Side-chain replacements in a nanobody designed against a rust fungus helicase domain

The target is a helicase ATP-binding domain-containing protein from Puccinia coronata f. sp. avenae, of which the sequence used may represent one domain. The site combines largely hydrophobic strands with neighbouring helices and loops.

Target sequence: MGLGKTLTTLALILKTSHQARDFGDSPPPFENTSRCGATLVICPKATLTNWEHEITTHFAKNSIPYSIFYGRGRDRIPKETLKSSMVVLTSYDLIGTSGNPLHTKQNTIESLNMEWYRIVLDEAQ

Starting nanobody (VHH) sequence: DVQLQESGGGLVQAGGSLRLSCAASGSVSLGYTSGWWRQAPGKEREFVARIQDGEPPRLADSVKGRFTISIDSAENTLALQMNRLKPEDTAVYYCFAIRNRIYWGQGTQVTVSS

Predicted structure:
Amino acid sequence: MGLGKTLTTLALILKTSHQARDFGDSPPPFENTSRCGATLVICPKATLTNWEHEITTHFAKNSIPYSIFYGRGRDRIPKETLKSSMVVLTSYDLIGTSGNPLHTKQNTIESLNMEWYRIVLDEAQ
Amino acid sequence: DVQLQESGGGLVQAGGSLRLSCAASGSVSLGYTSGWWRQAPGKEREFVARIQDGEPPRLADSVKGRFTISIDSAENTLALQMNRLKPEDTAVYYCFAIRNRIYWGQGTQVTVSS
């Protein structure tokens, strides 16, 4: 994904922020799930910093609240912080693998058990 | 609780072909965005291919021209045709489906011997 597609995606996220908030405030469709109004961006590890750079460089401070769900510290991120984010950035490795015991000790996107307003794949390689 | 199930993996010699299949069950729809990821030992999981409604299929540069992705929405199945396989294609291949959640299977092993 080139820089133009990142900015286009961020602009779409801003444009749809009301709908995202309404989604996040709606009751979840299943027991033991929650809704998150954030857009989940899944990208290669090497491009996480590009997304963060685009947000902080091209938009007013705090206009796009975001969280980085990556690394060992991800377990310290409260669900409320993710739900209040407009963008949650993560890598393909953090999605989870059904039944993989190596992921049972730390949170993955799967283990959060959330429905996301939008999921975006950054298909760069 | 398995909602996507991959099949068709195995051992094949370099230059050979395999066809992976992914069956979706229950409420999981392949019709919005679905595709394949893979993970080789010691490497991060990487995008392979996806189909998204209303768009041409997208494949990773490393597999363009060799792999083809297709969906049978009537049977709710997704396929990955893999031709001219190389040892670097060796990985566990995961089918995924996306709408408001990400669903994926347990993966199927593909091993390409030289």

Residues are numbered sequentially along each chain, not by an antibody scheme. All structures are computer models, and effects on binding are predicted from their interfaces rather than measured. Each design is made from, and compared with, the working design: the best so far, initially the starting nanobody. Replacements are always in the binder.

Design 1. The replacements are Arg58→Lys + Phe96→Leu + Ile102→Pro. Arg58 in CDR2 forms a salt bridge with target Glu123, while in CDR3 Phe96 rests on target Leu121 and Ile102 on target Ile42, Ile95 and Ile119. The resulting nanobody is predicted to bind more tightly and becomes the working design. Lys58 keeps the salt bridge, Leu96 keeps the Leu121 contact, and Pro102 sits against target Leu40, Ile42, Ile95 and Ile109. Binder Trp104 gains a hydrogen bond to the backbone of target Tyr92. Proline may fit this hydrophobic cluster while stiffening the loop, although the three contributions cannot be separated.

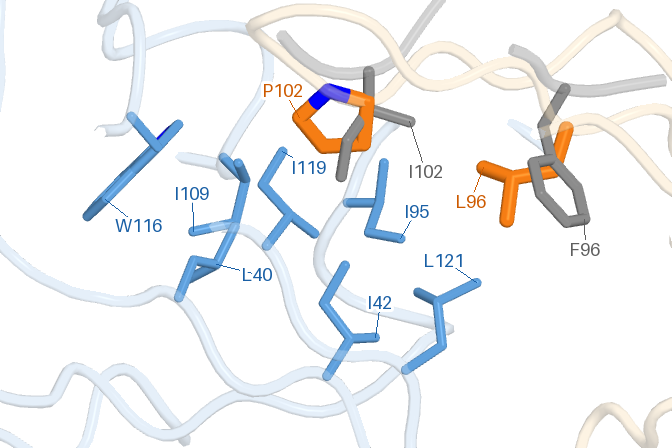
Ile102→Pro and Phe96→Leu near target Leu40, Ile42, Ile95, Ile109 and Leu121, with old side chains gray, new ones orange and target residues blue. The close-ups each come from a single predicted structure, whose polar contacts are dashed; a bond that most other predictions lack is treated as absent in the text.

Design 2. Ile98→Leu + Asn100→Tyr + Tyr103→Phe alters CDR3. Ile98 contacts target Ile119 and Leu121, Asn100 lies against target Glu115 and shares a backbone hydrogen bond with target Trp116, and Tyr103 grazes target Glu110. The binding prediction is a loss. Tyr100 preserves the asparagine's contacts and Phe103 meets target Ser98 and Glu110, but Leu98 no longer reaches Ile119. The shifted branch point of leucine may fit the strand less well.

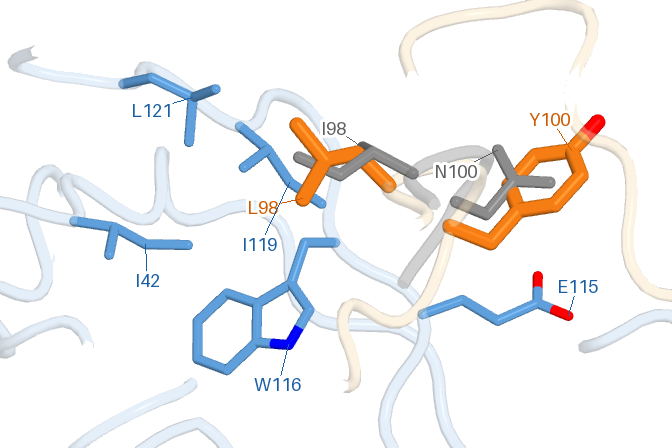
Asn100→Tyr and Ile98→Leu near target Glu115, Trp116, Ile119 and Leu121.

Design 3. Arg50→Gly + Lys58→Arg + Pro102→Thr changes both CDR2 residues that pair with target Glu123, along with the proline in the hydrophobic cluster. The combination is expected to weaken the complex greatly. No reliable binding arrangement emerges. Losing a salt bridge and placing a hydroxyl among nonpolar side chains are both plausible causes.

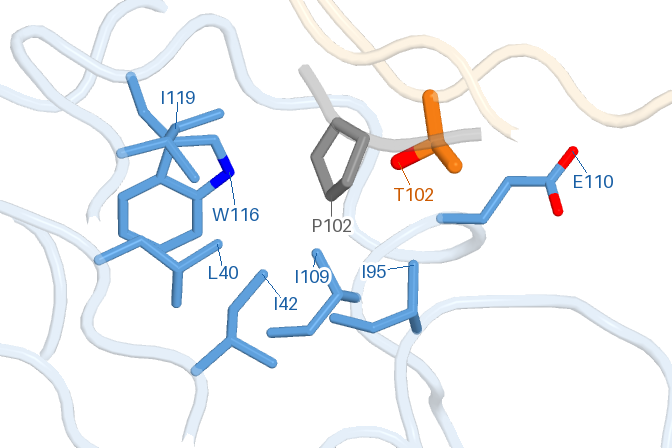
Pro102→Thr near target Leu40, Ile42, Ile95 and Ile109.

Design 4. Arg101→Ser shortens a CDR3 residue that hydrogen-bonds to target Asn113 and lies along Asn113, Met114 and Glu115. The result is predicted to bind about as tightly as the working design, which is retained. Ser101 hydrogen-bonds to the backbone of target Met114, perhaps compensating for the lost arginine contacts.

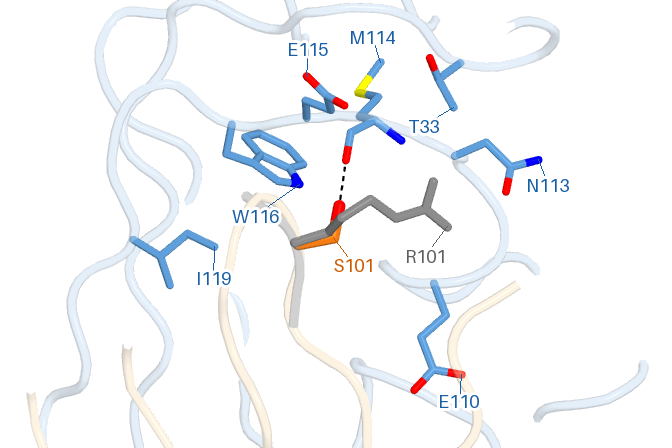
Arg101→Ser near target Asn113, Met114 and Glu115.

Design 5. Arg101→Tyr puts an aromatic ring in place of the same arginine beside target Asn113 to Glu115. The predicted effect on binding is a large loss. Tyr101 contacts target Glu110 instead, and binder Arg45 and Tyr94 lose their hold on the target loop around Ser98. The rigid ring may be accommodated only by shifting the wider interface.

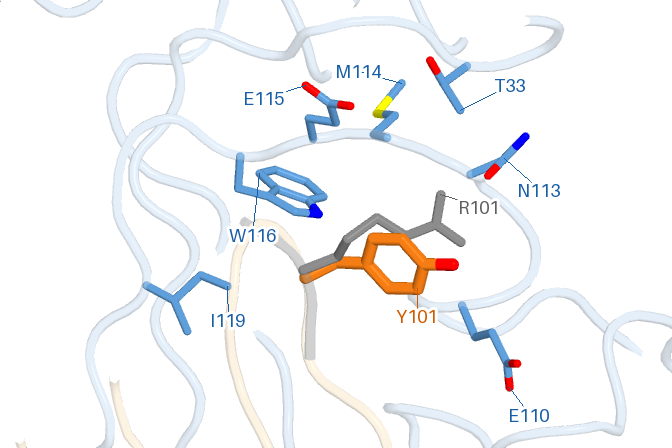
Arg101→Tyr near target Glu110, Asn113, Met114 and Glu115.

Design 6. Leu96→Ile + Asn100→Glu + Tyr103→Phe replaces the residues that meet target Leu121, target Glu115 and Trp116, and, marginally, target Glu110. These replacements are expected to weaken the complex substantially. Ile96 makes no consistent target contact, while Glu100 keeps the backbone bond to Trp116 but brings a negative charge beside Glu115. Lost packing and charge repulsion may both contribute.

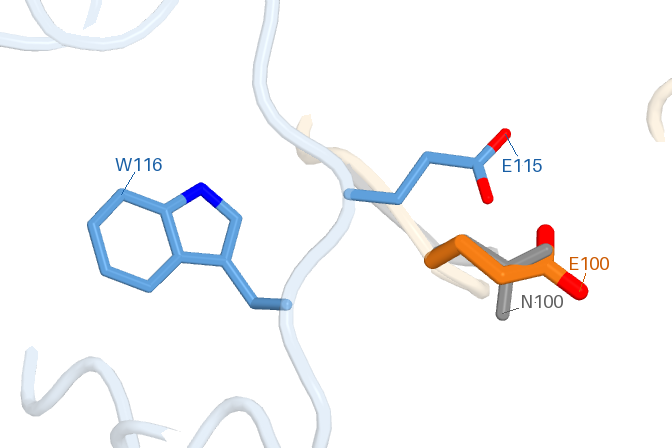
Asn100→Glu near target Glu115 and Trp116.

Design 7. Arg50→Met + Leu96→Val + Arg101→Glu affects the contacts with target Glu123, Leu121 and Asn113 to Glu115, respectively. The resulting nanobody is predicted to be a much looser binder. It cannot be placed on the target with confidence, but methionine cannot form a salt bridge, valine has less reach than leucine, and glutamate could repel Glu115.

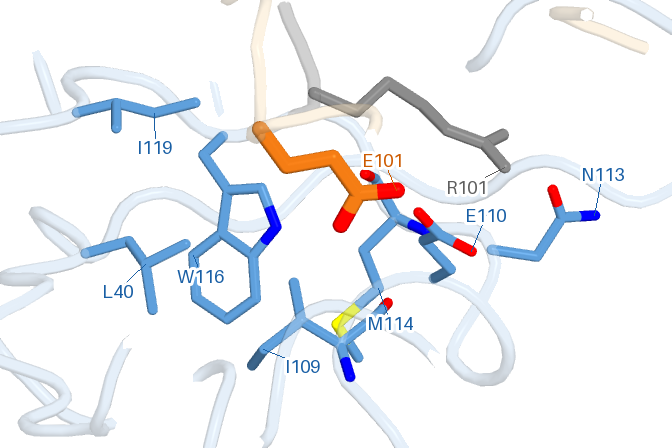
Arg101→Glu, overlaid on the earlier design's pose, near target Glu110, Asn113 and Met114.

Design 8. Asn100→Gly removes the side chain lying against target Glu115, at the position that pairs with the backbone of target Trp116. The binding prediction is a gain, and this becomes the working design. Gly100 keeps the backbone hydrogen bond, and binder Arg101 exchanges simple packing against Glu115 for a salt bridge. Glycine may make room for that pairing or permit a less strained turn.

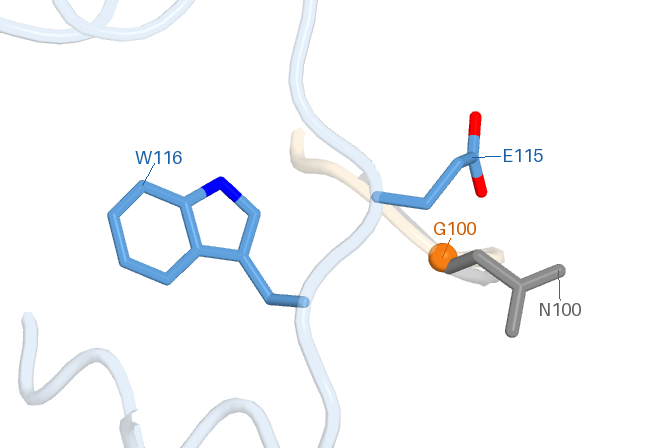
Asn100→Gly near target Glu115 and Trp116.

Design 9. The replacements are Arg50→Lys + Arg101→Ser + Tyr103→Gln. Arg50 pairs with target Glu123, Arg101 engages target Asn113 and Glu115, and Tyr103 skims target Glu110. Together they are expected to weaken the complex greatly. Lys50 maintains its salt bridge, but Ser101 and Gln103 make only glancing contacts, and binder Glu44 leaves target Pro44. Losing the Arg101 interactions without a substitute hydrogen bond may be part of the cost.

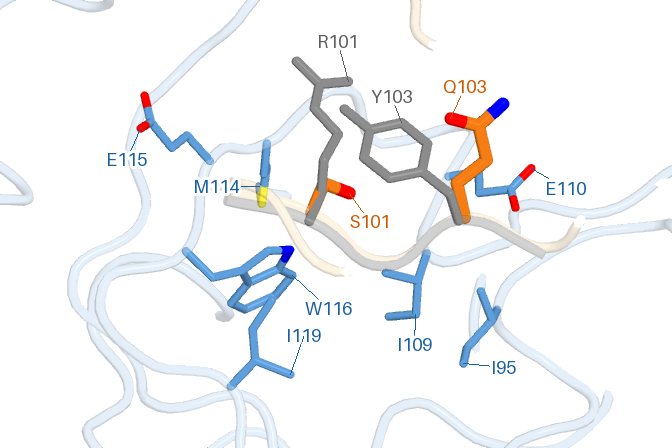
Arg101→Ser and Tyr103→Gln near target Ile95, Glu110, Met114 and Glu115.

Design 10. Arg101→Ile + Pro102→Asp + Tyr103→Phe changes consecutive residues facing target Asn113 and Glu115, the hydrophobic cluster, and the edge of target Glu110. This nanobody is predicted to bind far more loosely than the working design. Its position on the target is uncertain. Burying a charged aspartate in the cluster would probably be costly, and isoleucine cannot supply the polar bonds of arginine.

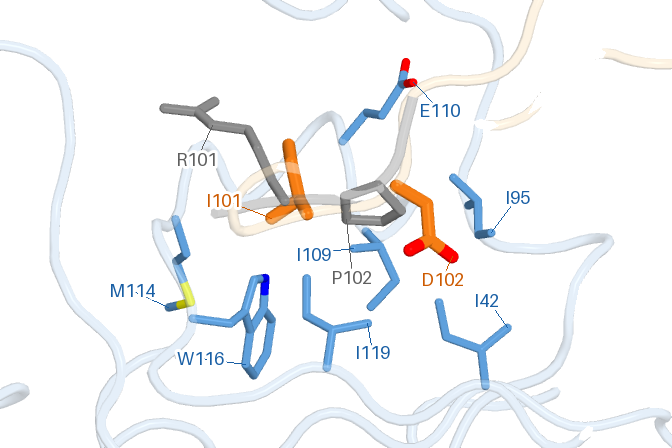
Arg101→Ile and Pro102→Asp, overlaid on the earlier design's pose, near target Ile42, Ile95, Ile109 and Met114.

Design 11. Leu96→Phe + Gly100→Asn + Pro102→Glu restores the starting residues opposite target Leu121 and Trp116 and replaces the proline in the cluster. The computed effect on binding is a large loss, with no dependable model of the complex. Because Phe96 and Asn100 both fit the starting interface, the charge of Glu102 is the likeliest cause, though it is not tested alone.

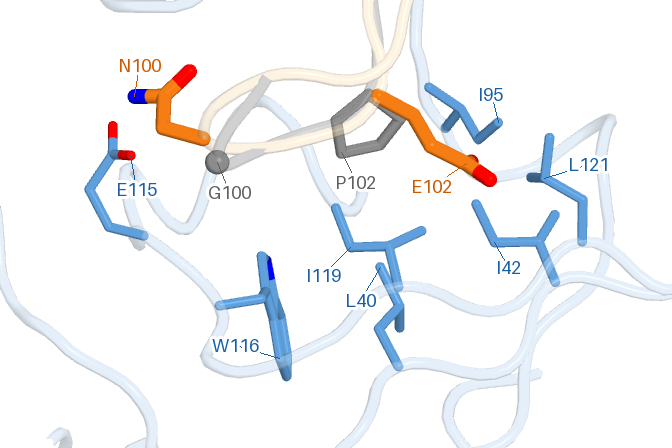
Pro102→Glu and Gly100→Asn, overlaid on the earlier design's pose, near target Leu40, Ile42, Ile95 and Trp116.

Design 12. Arg50→Lys alone changes the basic group offered to target Glu123. It is expected to leave the strength of the complex about unchanged, and the working design keeps arginine. Lys50 lies against Glu123 and preserves the salt bridge, suggesting that either positive side chain serves here. This replacement by itself therefore does not account for design 9.

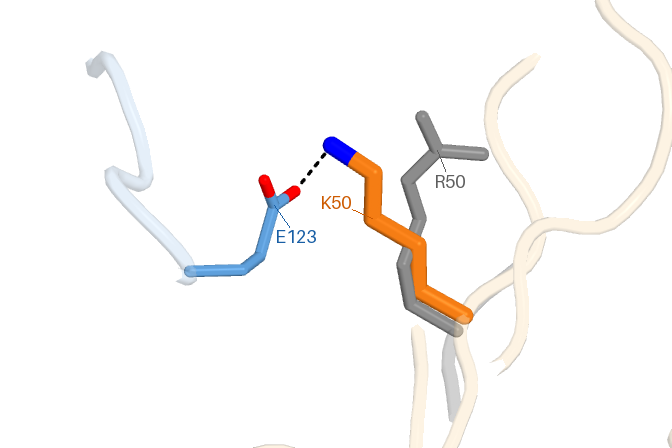
Arg50→Lys beside target Glu123.

Design 13. In Pro56→Ser + Leu96→Phe + Pro102→His, the CDR2 residue Pro56 has no consistent target contact, Leu96 meets target Leu121, and Pro102 occupies the cluster. The resulting binder is predicted to be much weaker. No well-defined complex is obtained, possibly because the larger, polar histidine ring suits the cluster poorly.

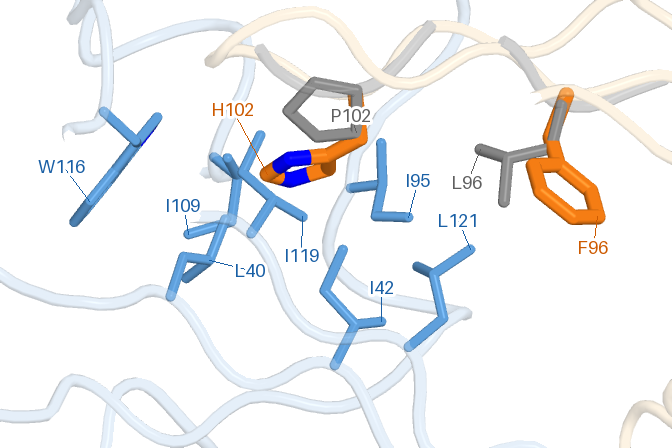
Pro102→His and Leu96→Phe, overlaid on the earlier design's pose, near target Leu40, Ile42, Ile95 and Leu121.

Design 14. Thr33→Leu + Ile98→Phe + Pro102→Trp enlarges three side chains. Thr33 in CDR1 brushes target Leu121, Ile98 covers target Ile119 and Leu121, and Pro102 sits in the cluster. The binding prediction is a large loss, and the contacts cannot be assigned reliably. All the new residues are hydrophobic, so excess bulk is a plausible explanation.

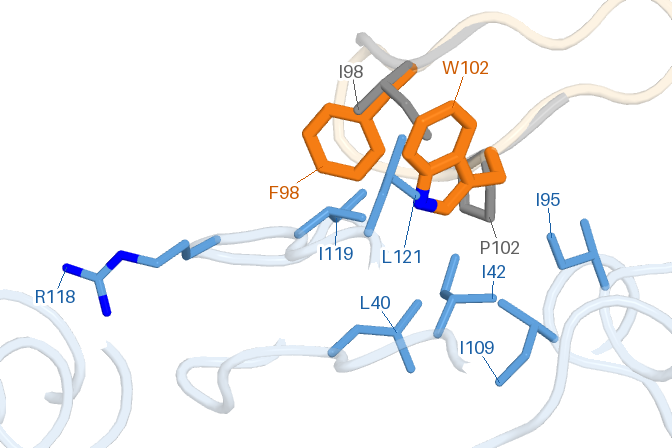
Pro102→Trp and Ile98→Phe, overlaid on the earlier design's pose, near target Ile42, Ile95, Ile119 and Leu121.

Design 15. Arg50→Thr + Ile98→Trp + Pro102→Arg changes the partners of target Glu123, of target Ile119 and Leu121, and of the cluster. The set is expected to weaken the complex severely. Modelling finds no convincing placement, which could reflect the missing salt bridge, crowding by tryptophan or a charge directed into a nonpolar surface.

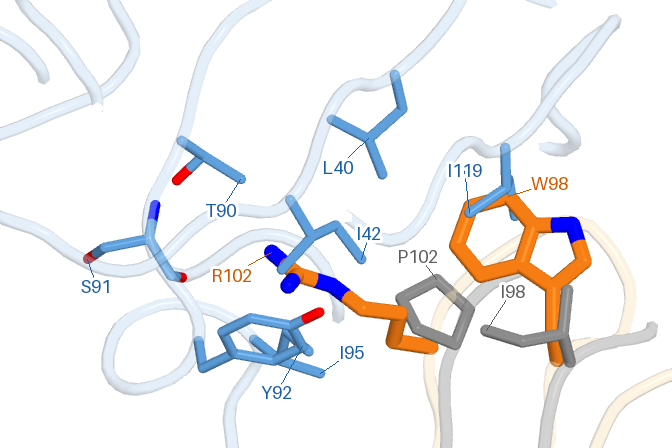
Pro102→Arg and Ile98→Trp, overlaid on the earlier design's pose, near target Leu40, Ile42, Ile95 and Ile119.

Design 16. Lys58→Arg + Gly100→Asn + Pro102→Ile returns the residues facing target Glu123, target Trp116 and the cluster to their starting identities. The result is predicted to be a far looser binder than the working design. Arg58 keeps its salt bridge and Asn100 adds contacts, but Ile102 reaches only target Ile95. Binder Arg101 loses its salt bridge to target Glu115, and binder Trp104 its hydrogen bond to target Tyr92. This suggests that Gly100 and Pro102 help position their neighbours.

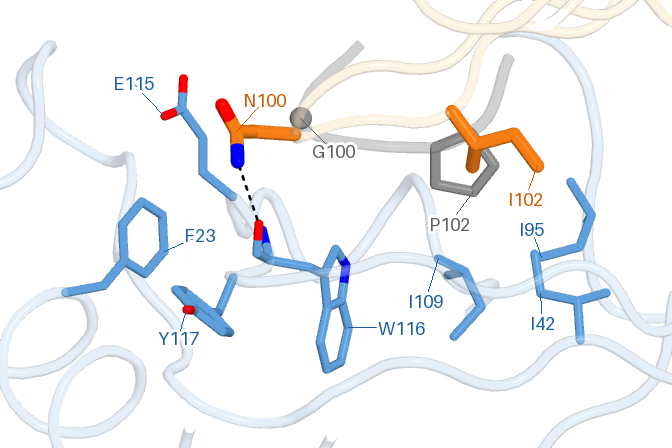
Pro102→Ile and Gly100→Asn near target Phe23, Ile95, Glu115 and Trp116.

Design 17. Pro102→Gly alone removes the ring that contacts target Leu40, Ile42, Ile95 and Ile109. The predicted effect on binding is a large loss, with no trustworthy bound arrangement. This isolates the importance of position 102, where proline probably supplies both nonpolar packing and a backbone restraint that glycine lacks.

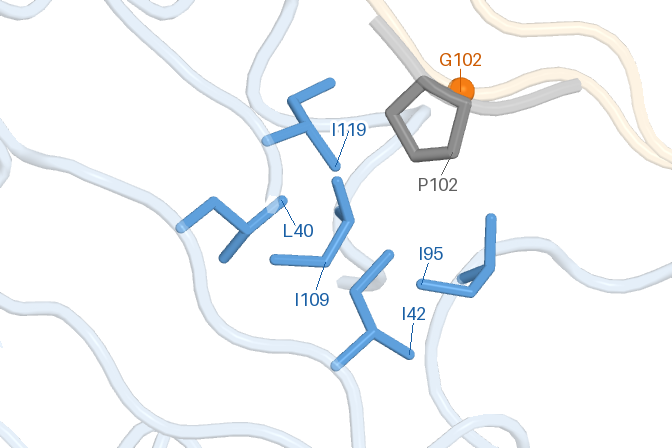
Pro102→Gly near target Leu40, Ile42, Ile95 and Ile109.

Design 18. Ile98→Met substitutes an unbranched side chain for the one resting on target Ile119 and Leu121. It is expected to weaken the complex greatly. Met98 touches both residues, and binder Leu4 and Trp104 gain contacts with target Ser98 and Gly96, respectively, so the contacts do not explain the result. The greater flexibility of methionine is one possible cost.

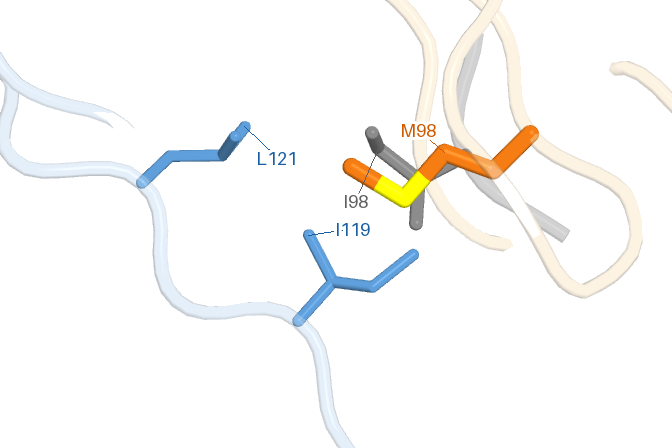
Ile98→Met near target Ile119 and Leu121.

Design 19. The replacements are Asp53→Arg + Arg101→Ser + Tyr103→Gln. Asp53 in CDR2 has no consistent target contact, Arg101 engages target Asn113 and Glu115, and Tyr103 grazes target Glu110. The resulting nanobody is predicted to bind more tightly and becomes the working design. Ser101 hydrogen-bonds to the backbone of target Met114, Gln103 lightly touches target Ile95 and Glu110, and binder Arg50 adds packing against target Glu123. Arg53 finds no steady partner. Design 9 shares Ser101 and Gln103 but lacks the Met114 bond, so their effect appears to depend on the CDR2 residues, in a way the contacts do not fully explain.

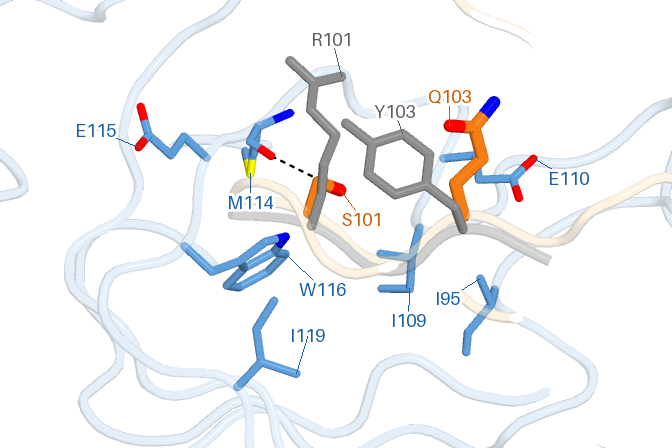
Arg101→Ser and Tyr103→Gln near target Ile95, Glu110, Met114 and Glu115.

Design 19 is the best overall. Its interface is modelled with confidence, and it is predicted to bind far better than the starting nanobody. It carries Asp53→Arg + Arg58→Lys + Phe96→Leu + Asn100→Gly + Arg101→Ser + Ile102→Pro + Tyr103→Gln.

Final sequence: DVQLQESGGGLVQAGGSLRLSCAASGSVSLGYTSGWWRQAPGKEREFVARIQRGEPPKLADSVKGRFTISIDSAENTLALQMNRLKPEDTAVYYCLAIRGSPQWGQGTQVTVSS

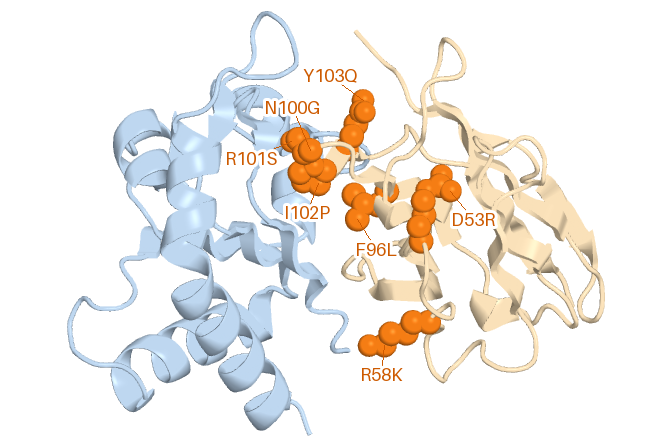
The final complex, with the target pale blue, the binder pale orange and side chains that differ from the start as orange spheres.

Against this target, the predictions favor a CDR3 with compact, closely fitting side chains. Proline at binder position 102 suits target Leu40, Ile42, Ile95 and Ile109, and isoleucine at 98 suits target Ile119 and Leu121. Leucine at 96 also meets Leu121, although it is never tested alone. Glycine is favored at 100, where the backbone pairs with target Trp116. Position 101 accepts arginine or serine when it can hydrogen-bond to target Asn113 or Met114.

Outside CDR3, the favored designs keep positive side chains at binder positions 50 and 58 for target Glu123. Their unvaried framework also carries the interface, with binder Trp37 and Trp104 against target Tyr92, binder Phe47 against Glu123, and binder Arg45 and Tyr94 at target Ser98. Single replacements argue against glycine at 102, methionine at 98 and tyrosine at 101. Combined replacements, less conclusively, disfavor charged, polar or bulky residues at 102, aromatic rings at 98, β-branched residues at 96, acidic residues at 100 or 101, and removal of the positive charge at 50.